# Shaping an antibody against a UPF0033 domain

Let's begin with an arginine. It sits on a helix, one turn from a glutamate, and it is the only positively charged residue in the site we are looking at. Our target is a UPF0033 domain-containing protein from Nitrosomonadales, possibly just one domain of it, and our binder is an antibody Fv.

Here is the target: MEIMYQAQLNLGDVDSPVPMIRTKETLDLLSVSDVLRVTVARESAVQNIKTLVSNNPFELLSLSKEDNQYVLLIKKL

And here is the starting antibody: VH: EVQLVESGGGLVQPGGSLRLSCAASGYTISDYISNWVRQAPGKGLEWVGMILDGYGYLRYNQKFKDRFTISVDKSKNTLYLQMNSLRAEDTAVYYCARSLFIKQPGIFGYWGQGTLVTVSS VL: DIQMTQSPSSLSASVGDRVTITCRASKTVSNKLAWYQQKPGKAPKLLIYSASSLQSGVPSRFSGSGSGTDFTLTISSLQPEDFATYYCQQYDSAPYTFGQGTKVEIK

Predicted structure:
């Protein structure tokens, strides 16, 4: 089943900690129950974002790899 | 000093495509939230979507997500709206608008003059 | 989507009249409500945001009130340049949605 998302954050290969900071700031702007699609190039960014999710009222709905990028779907709780 | 100028509107057949432009001056477009808003003739306003290009952020009204694409060319300081699979109900004046505040993105503080798109056989 | 309903759809008034326009949201939008003025052939102009905050350069005869679902735009003494269409708009959640408009005409 395809997970619907309401906003996108396309970060590419930006340096730490920018992916985590922008993910947090974006989720803070979204409405409860909104899903954010985040793309990042580095596995280290994925790990930092997973830590962010676990420490905040956010839920990781999926993590996948498409071509040369990681795709995270994150729900604001 | 902030100015937004739309262009690229015109007559197009149903099923066709059109790219609108919005040239920004007086500021760096990639640093602010840009929006597209449309208004059918004699009707109200409808938000299409927004981009904060320097941040990587995009959001669409889900009604348009599959047919419309918003982008920025920072070297030209220009916002674009690519419209595909156009229908008669897409006939409208299309405005670009800059959000007043980044943290309250839905407040449209600056507007262009609009460009008319007519989708007709 | 949050639907925004304006009342009345049109009104006629004389210069100097007090004009009140209402806007109702289908769900609470807290104070995240803006008002715009639009004259024929022109883009909308932001008047008020956060329900009651007056945008820079907007005359003080314009005021806004309300929170939650019910909002009001008031023009305390109508001027010739105020004949226009007025729109409310919520920005609590995307898609950001507008009312159908209220046309203010000269009597």
């Amino acid at each position: 089943m395809e997970i619907m998302y309401q906003a996108q954050l396309n970060l590419g290969d930006v340096d730490s900690p920018v992916p985590m900071i922008r993910t947090k700031e974006t989720l803070d702007l979204l409405s409860v129950s909104d899903v954010l699609r985040v793309t990042v190039a580095r596995e280290s960014a994925v790990q930092n974002i997973k830590t962010l999710v676990s420490n905040n009222p956010f839920e990781l709905l999926s993590l996948s790899k498409e071509d040369n990028q990681y795709v995270l779907l994150i729900k604001k709780l | 000093e902030v100015q937004l100028v739309e262009s690229g509107g015109g007559l197009v057949q149903p099923g066709g495509s059109l790219r609108l432009s919005c040239a920004a001056s007086g500021y760096t477009i990639s640093d602010y939230i840009s929006n597209w808003v449309r208004q059918a003739p004699g009707k109200g306003l409808e938000w299409v979507g927004m981009i904060l290009d320097g941040y990587g952020y995009l959001r669409y009204n889900q009604k348009f997500k599959d047919r419309f694409t918003i982008s920025v060319d920072k070297s030209k300081n220009t916002l674009y709206l690519q419209m595909n699979s156009l229908r008669a109900e897409d006939t409208a004046v299309y405005y670009c608008a800059r959000s007043l505040f980044i943290k309250q993105p839905g407040i449209f503080g600056y507007w262009g003059q609009g460009t008319l798109v007519t989708v007709s056989s | 989507d949050i639907q925004m309903t304006q009342s009345p759809s049109s009104l006629s008034a004389s210069v100097g009249d007090r004009v009140t326009i209402t806007c109702r949201a289908s769900k609470t939008v807290s104070n995240k409500l803006a008002w715009y003025q639009q004259k024929p052939g022109k883009a909308p102009k932001l008047l008020i945001y956060s329900a009651s905050s007056l945008q820079s350069g907007v005359p003080s005869r314009f005021s806004g009130s309300g929170s939650g679902t019910d909002f009001t735009l008031t023009i305390s003494s109508l001027q010739p340049e105020d004949f226009a269409t007025y729109y409310c708009q919520q920005y609590d959640s995307a898609p950001y949605t507008f009312g159908q408009g209220t046309k203010v005409e000269i009597k």

Every structure and binding outcome here is a computed prediction, with no affinity measurement behind it. Residues are numbered sequentially along each chain, without an antibody numbering scheme. HC and LC mark the antibody's heavy and light chains, and residues with neither label belong to the target.

That arginine is Arg22, and its helix also carries Glu25, Thr26 and Leu29, with Leu30 in the loop beyond. The site includes a strand from Ala7 to Asn10, and Asp34 on another strand.

The starting antibody engages mainly through CDR-H2. HC Gly56 and HC Leu58 pair with the target's strand, backbone to backbone. HC Tyr55 reaches Leu9, Arg22 and Glu25, HC Tyr57 lies against Ala7 and Thr26, and HC Arg59 forms a salt bridge with Asp34. In the framework, HC Gln62 and HC Lys65 hydrogen-bond to the backbone of Tyr5.

We compare each mutant with the baseline, meaning the best design so far.

## 1. HC G56S

HC G56S is predicted to impair binding severely. The glycine makes a backbone hydrogen bond with Asn10, and with serine the antibody can no longer be placed reliably on the target. Perhaps there is no room for a side chain, or the loop needs a backbone shape that only glycine adopts easily. We keep the starting design.

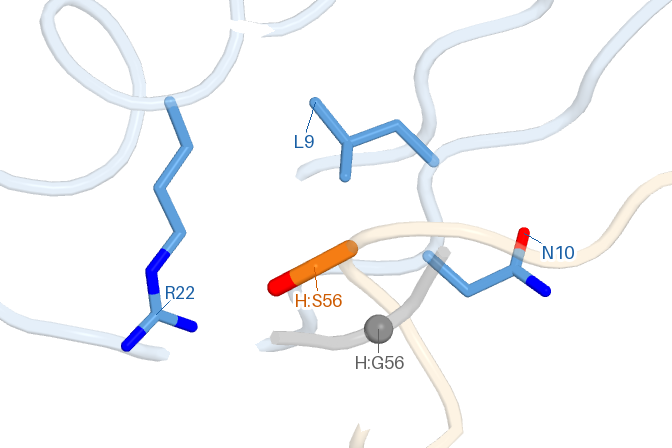
HC G56S is laid onto the earlier pose near Leu9, Asn10 and Arg22, with the old residue gray, the new one orange and the target's residues blue. Throughout, dashed lines are the polar contacts of just the one model drawn; the text goes by what most predictions agree on, which may be fewer bonds.

## 2. HC Y57F

With HC Y57F, predicted affinity is much higher. The ring keeps Ala7 and Thr26 and now touches Leu30 too, so this largely nonpolar patch probably suits it better without a hydroxyl.

Other things shift as well. HC Lys103 in CDR-H3 gains a salt bridge with Glu25, while HC Tyr55 loses its contact with Leu9 and its backbone hydrogen bond to Arg22. This mutant becomes the baseline.

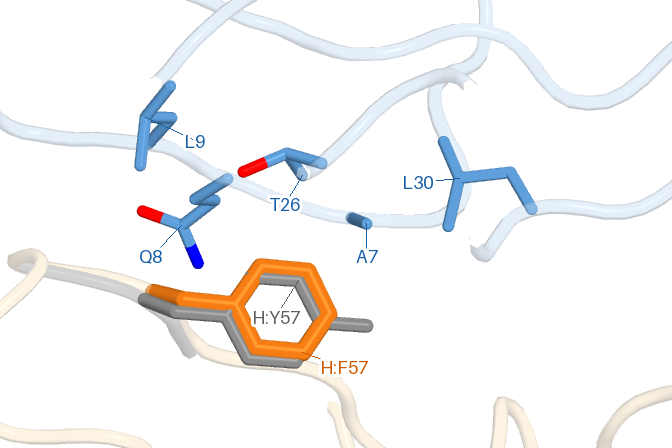
HC Y57F is shown with Ala7, Gln8, Leu9, Thr26 and Leu30.

## 3. HC L58Y

HC L58Y underperforms in silico. Like leucine, tyrosine rests against Gln8 and pairs with its backbone. But look at the neighbors: HC Phe57 loses Ala7, and HC Arg59 no longer nestles against Gln6. The bulky ring may be unsettling this stretch of CDR-H2, and the leucine stays.

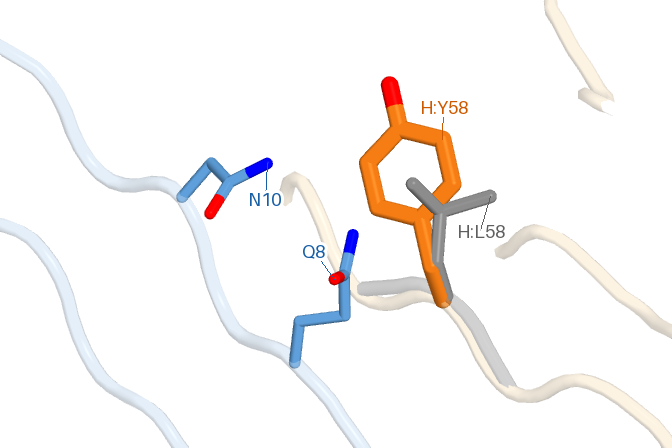
HC L58Y appears beside Gln8 and Asn10.

## 4. HC L58R

HC L58R leaves predicted affinity about where it was. Arginine preserves both the backbone hydrogen bond and the contact with Gln8. Its flexible stem can presumably stand in for leucine, while its charge finds no new partner. The baseline is unchanged.

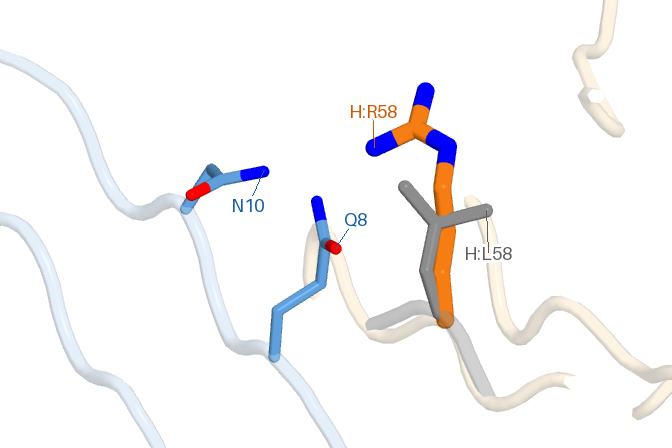
HC L58R is drawn with Gln8 and Asn10.

## 5. HC F57R

Predicted affinity is far lower for HC F57R. Phenylalanine sits against Ala7, Thr26 and Leu30, whereas the arginine mutant yields no trustworthy complex. A likely reason is the cost of taking a charge out of water and putting it on a greasy surface. We hold on to phenylalanine.

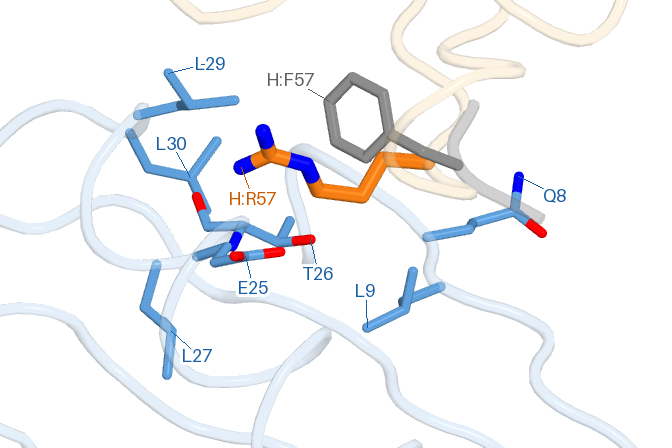
HC F57R is overlaid on the earlier pose among Gln8, Leu9, Glu25, Thr26, Leu27, Leu29 and Leu30.

## 6. HC Y55F

HC Y55F underperforms badly in silico. The ring still lies against Arg22 and Glu25, but the hydrogen bond to Glu25 goes with the hydroxyl. Between these charged residues, a plain phenyl ring appears to offer too little. Notice that the same chemical change has the opposite effect at HC position 57, where the surroundings are less polar. Tyrosine stays.

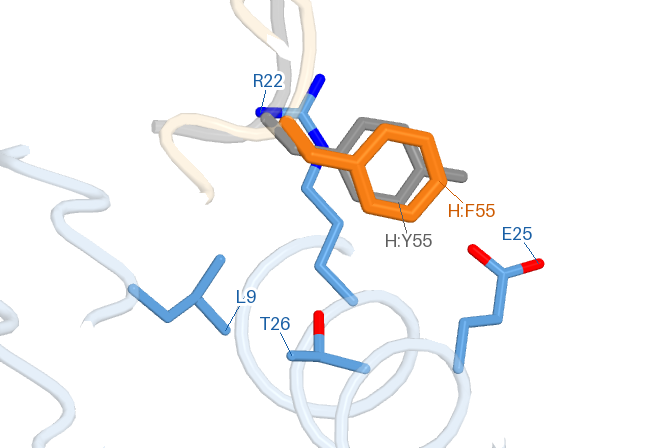
HC Y55F is shown near Leu9, Arg22, Glu25 and Thr26.

## 7. HC F57L

HC F57L is predicted to impair binding sharply. Of the ring's partners, leucine retains Thr26 and lets go of Ala7 and Leu30. Being hydrophobic is apparently not enough, and the patch seems to need the reach and flat face of a ring. The baseline stands.

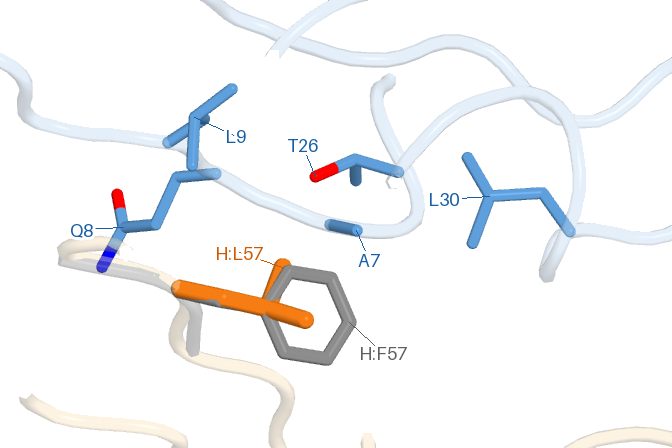
HC F57L appears with Ala7, Gln8, Leu9, Thr26 and Leu30.

## 8. HC Y55G

For HC Y55G, predicted affinity is much lower. Glycine removes the whole side chain that covers Arg22 and hydrogen-bonds to Glu25, and no dependable binding arrangement emerges. The added backbone freedom may also loosen the loop. We set this mutant aside.

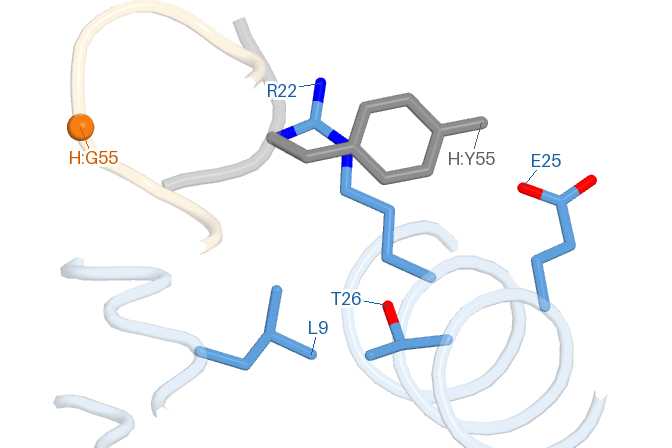
HC Y55G is superimposed on the earlier pose beside Leu9, Arg22, Glu25 and Thr26.

## 9. HC R59L

HC R59L underperforms in silico by a wide margin. Arginine lies along Gln6 and Ala7, hydrogen-bonds to the Gln6 backbone and pairs with Asp34. With leucine, the placement of the antibody becomes uncertain. A shorter, nonpolar side chain probably leaves the aspartate without a partner, and we keep arginine.

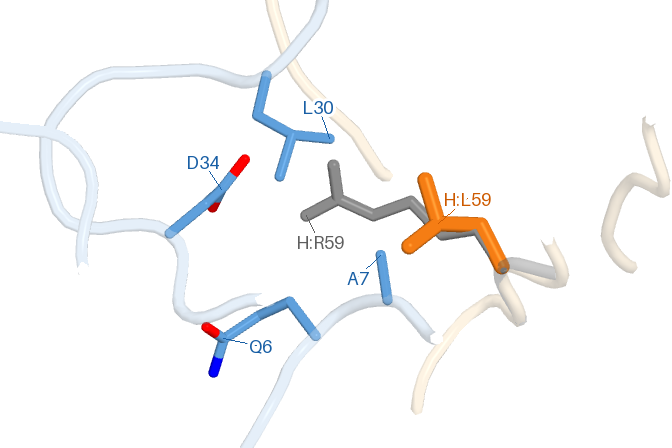
HC R59L is laid onto the earlier pose with Gln6, Ala7, Leu30 and Asp34.

## 10. LC D92Y

LC D92Y makes no appreciable difference to predicted binding. This CDR-L3 aspartate only grazes Ser31, and the tyrosine mutant forms a backbone hydrogen bond to it. A bond at the rim, competing with water, may be worth little. The replacement is not carried forward.

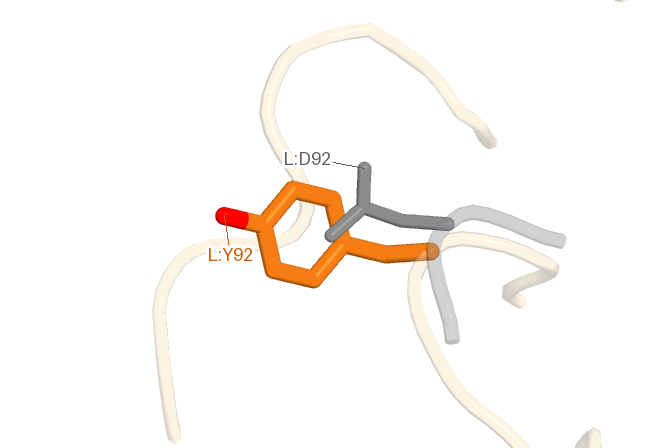
LC D92Y is shown with no target residue close enough to be drawn.

## 11. HC G56L

HC G56L is predicted to impair binding greatly. The glycine's backbone pairing with Asn10 gives way to a complex that cannot be modelled with confidence. With polar serine and nonpolar leucine faring alike, the trouble is probably having a side chain at all. Glycine remains.

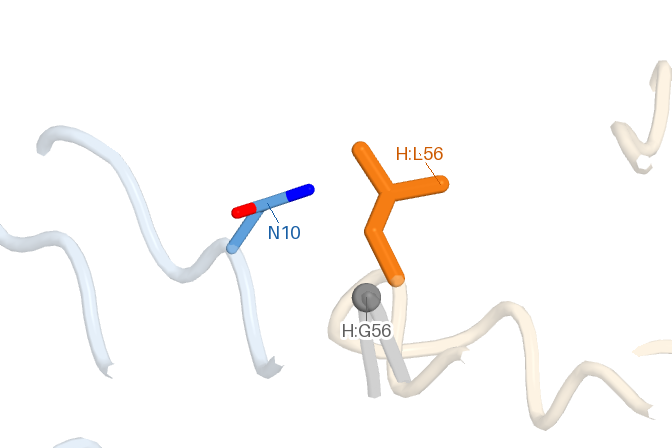
HC G56L is drawn next to Asn10.

## 12. HC Y55N

Predicted affinity is far lower with HC Y55N. Tyrosine spans Arg22 and Glu25, while asparagine leaves us without a credible model of the interface. Its amide can donate a hydrogen bond, but likely lacks the reach and surface of the ring. The baseline holds.

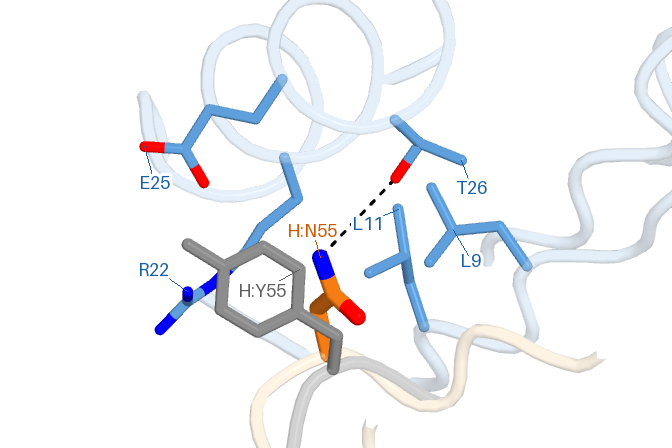
HC Y55N appears among Leu9, Leu11, Arg22, Glu25 and Thr26.

## 13. HC R59Y

HC R59Y outperforms the baseline in silico. The salt bridge with Asp34 and the hydrogen bond to the Gln6 backbone are gone, and HC Phe57 loses Ala7. In return, tyrosine keeps touching Gln6 and Ala7, extends to Leu30 and Asp34, and hydrogen-bonds to the aspartate.

The inference is that Asp34 is content with a neutral donor, while the ring covers nonpolar surface that arginine misses. Our baseline is now HC Y57F/R59Y.

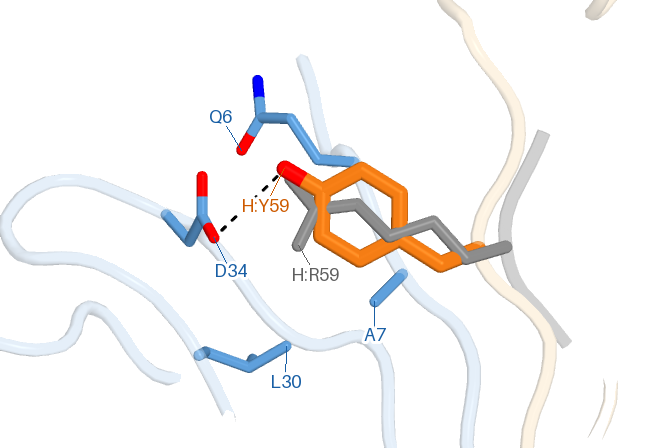
HC R59Y is shown with Gln6, Ala7, Leu30 and Asp34.

## 14. LC S93K

LC S93K performs on a par with the baseline in silico. Serine in CDR-L3 merely brushes Ser31, and the longer lysine settles against it. Meanwhile, HC Lys103 loses its salt bridge with Glu25. These changes may cancel, or neither may matter much. We keep serine.

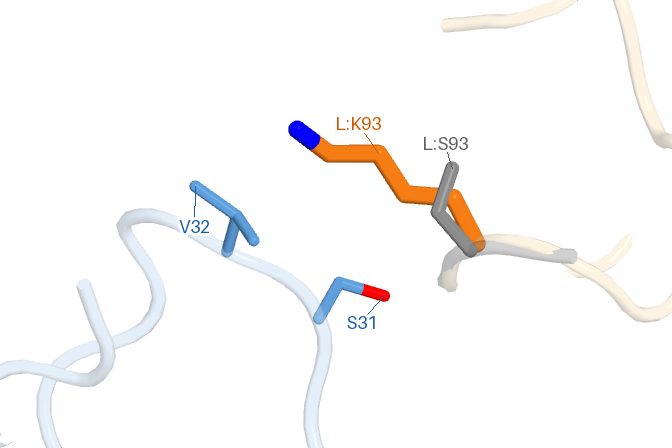
LC S93K is drawn beside Ser31 and Val32.

## 15. HC K103S

With HC K103S, predicted affinity is much lower. Lysine reaches from CDR-H3 to form the salt bridge with Glu25, whereas serine only skims Leu29. It is tempting to blame the missing bridge, but the previous mutant loses it at no evident net cost. Lysine's length or overall charge may matter, though the contacts don't settle this. Lysine stays.

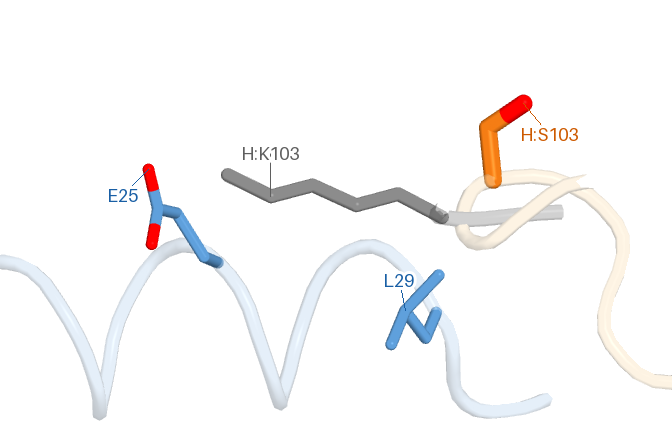
HC K103S appears with Glu25 and Leu29.

## 16. HC Y55W

HC Y55W is predicted to improve binding. Tryptophan lies against Arg22 and Glu25 as tyrosine does, but without the hydrogen bond to Glu25. The backbone bond from HC Gly54 to Arg22 also disappears, as does the HC Lys103 salt bridge.

So the contacts alone don't explain the gain. Plausibly the broad, electron-rich indole covers the helix and suits the arginine's charge well enough to do without the hydroxyl, which the smaller phenylalanine cannot. The baseline becomes HC Y55W/Y57F/R59Y.

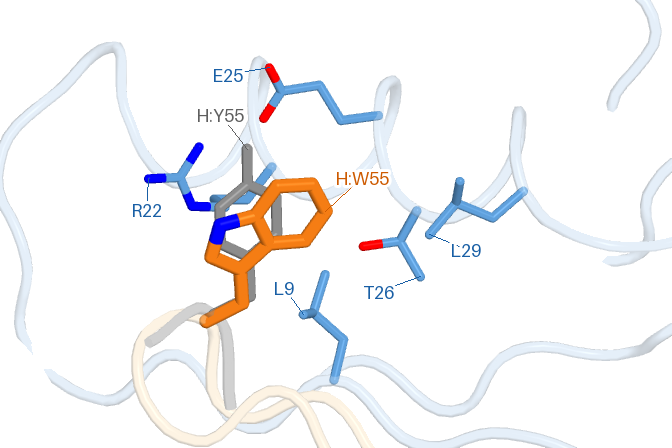
HC Y55W is shown among Leu9, Arg22, Glu25, Thr26 and Leu29.

## 17. HC L58I

Predicted affinity is essentially unchanged by HC L58I. Isoleucine keeps leucine's backbone pairing and contact with Gln8, and HC Tyr60 picks up a backbone hydrogen bond with Gln6. Branched residues like this suit strands, yet the extra bond brings no clear benefit. We stay with leucine.

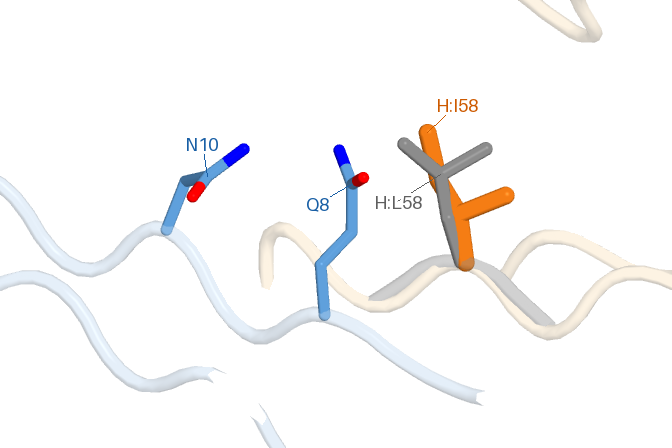
HC L58I is drawn near Gln8 and Asn10.

## 18. HC Y59F

HC Y59F underperforms heavily in silico. The ring still meets Gln6, Ala7 and Leu30, but both the contact with Asp34 and the hydrogen bond to it vanish. Since only the hydroxyl is removed, this strongly suggests that the aspartate needs a polar partner, in line with the leucine result at this position. We keep tyrosine.

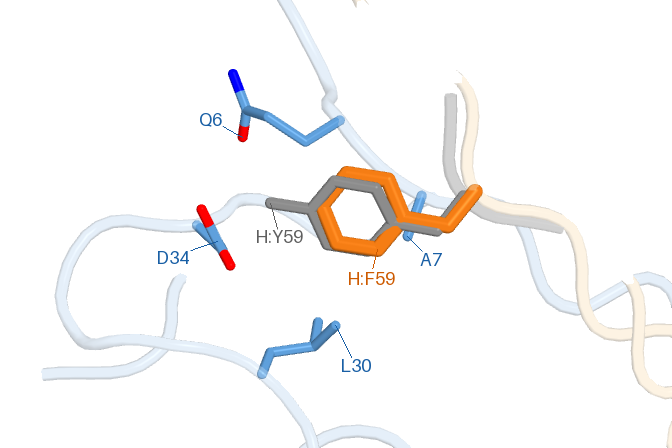
HC Y59F appears with Gln6, Ala7, Leu30 and Asp34.

## What this target wants

The best design overall is HC Y55W/Y57F/R59Y. Its interface is modelled with confidence, and its predicted affinity is far higher than that of the starting antibody.

Here is its sequence: VH: EVQLVESGGGLVQPGGSLRLSCAASGYTISDYISNWVRQAPGKGLEWVGMILDGWGFLYYNQKFKDRFTISVDKSKNTLYLQMNSLRAEDTAVYYCARSLFIKQPGIFGYWGQGTLVTVSS VL: DIQMTQSPSSLSASVGDRVTITCRASKTVSNKLAWYQQKPGKAPKLLIYSASSLQSGVPSRFSGSGSGTDFTLTISSLQPEDFATYYCQQYDSAPYTFGQGTKVEIK

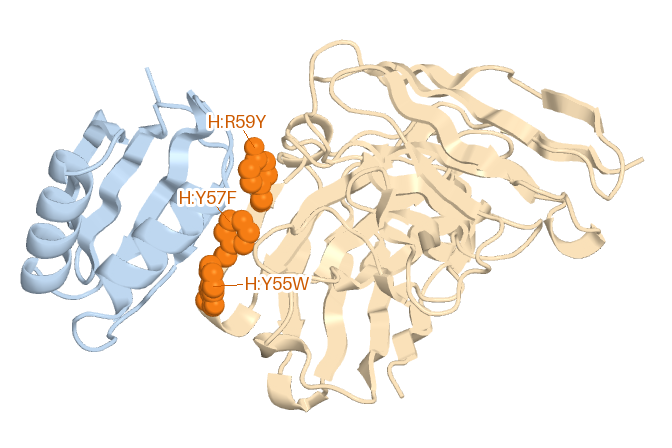
The whole final complex is shown with the target pale blue, the antibody pale orange and the side chains that differ from the start as orange spheres.

The predictions favor a CDR-H2 that pairs with the target's strand, through HC Gly56 at Asn10 and HC Leu58 at Gln8, with framework HC Gln62 and HC Lys65 resting on Gln6 and Tyr5. Glycine is preferred at HC position 56, where even serine is costly. HC position 58 accepts leucine, isoleucine or arginine, but tyrosine is disfavored.

Around that backbone, they favor aromatic side chains matched to their surroundings. HC position 55 does best with tryptophan against Arg22 and Glu25, followed by tyrosine, while phenylalanine, asparagine and glycine fare poorly. HC position 57 wants phenylalanine against Thr26 and Leu30, without a hydroxyl, a charge or a smaller aliphatic group. HC position 59 wants a hydrogen-bond donor that reaches Asp34, with tyrosine ahead of arginine and purely nonpolar residues best avoided.

Beyond CDR-H2, the predictions favor keeping HC Lys103 over serine, although its salt bridge is absent from the final model, and the LC replacements tried near Ser31 make little difference. Above all, they favor a bare ring on the target's nonpolar patch and rings with some polar character beside its charges.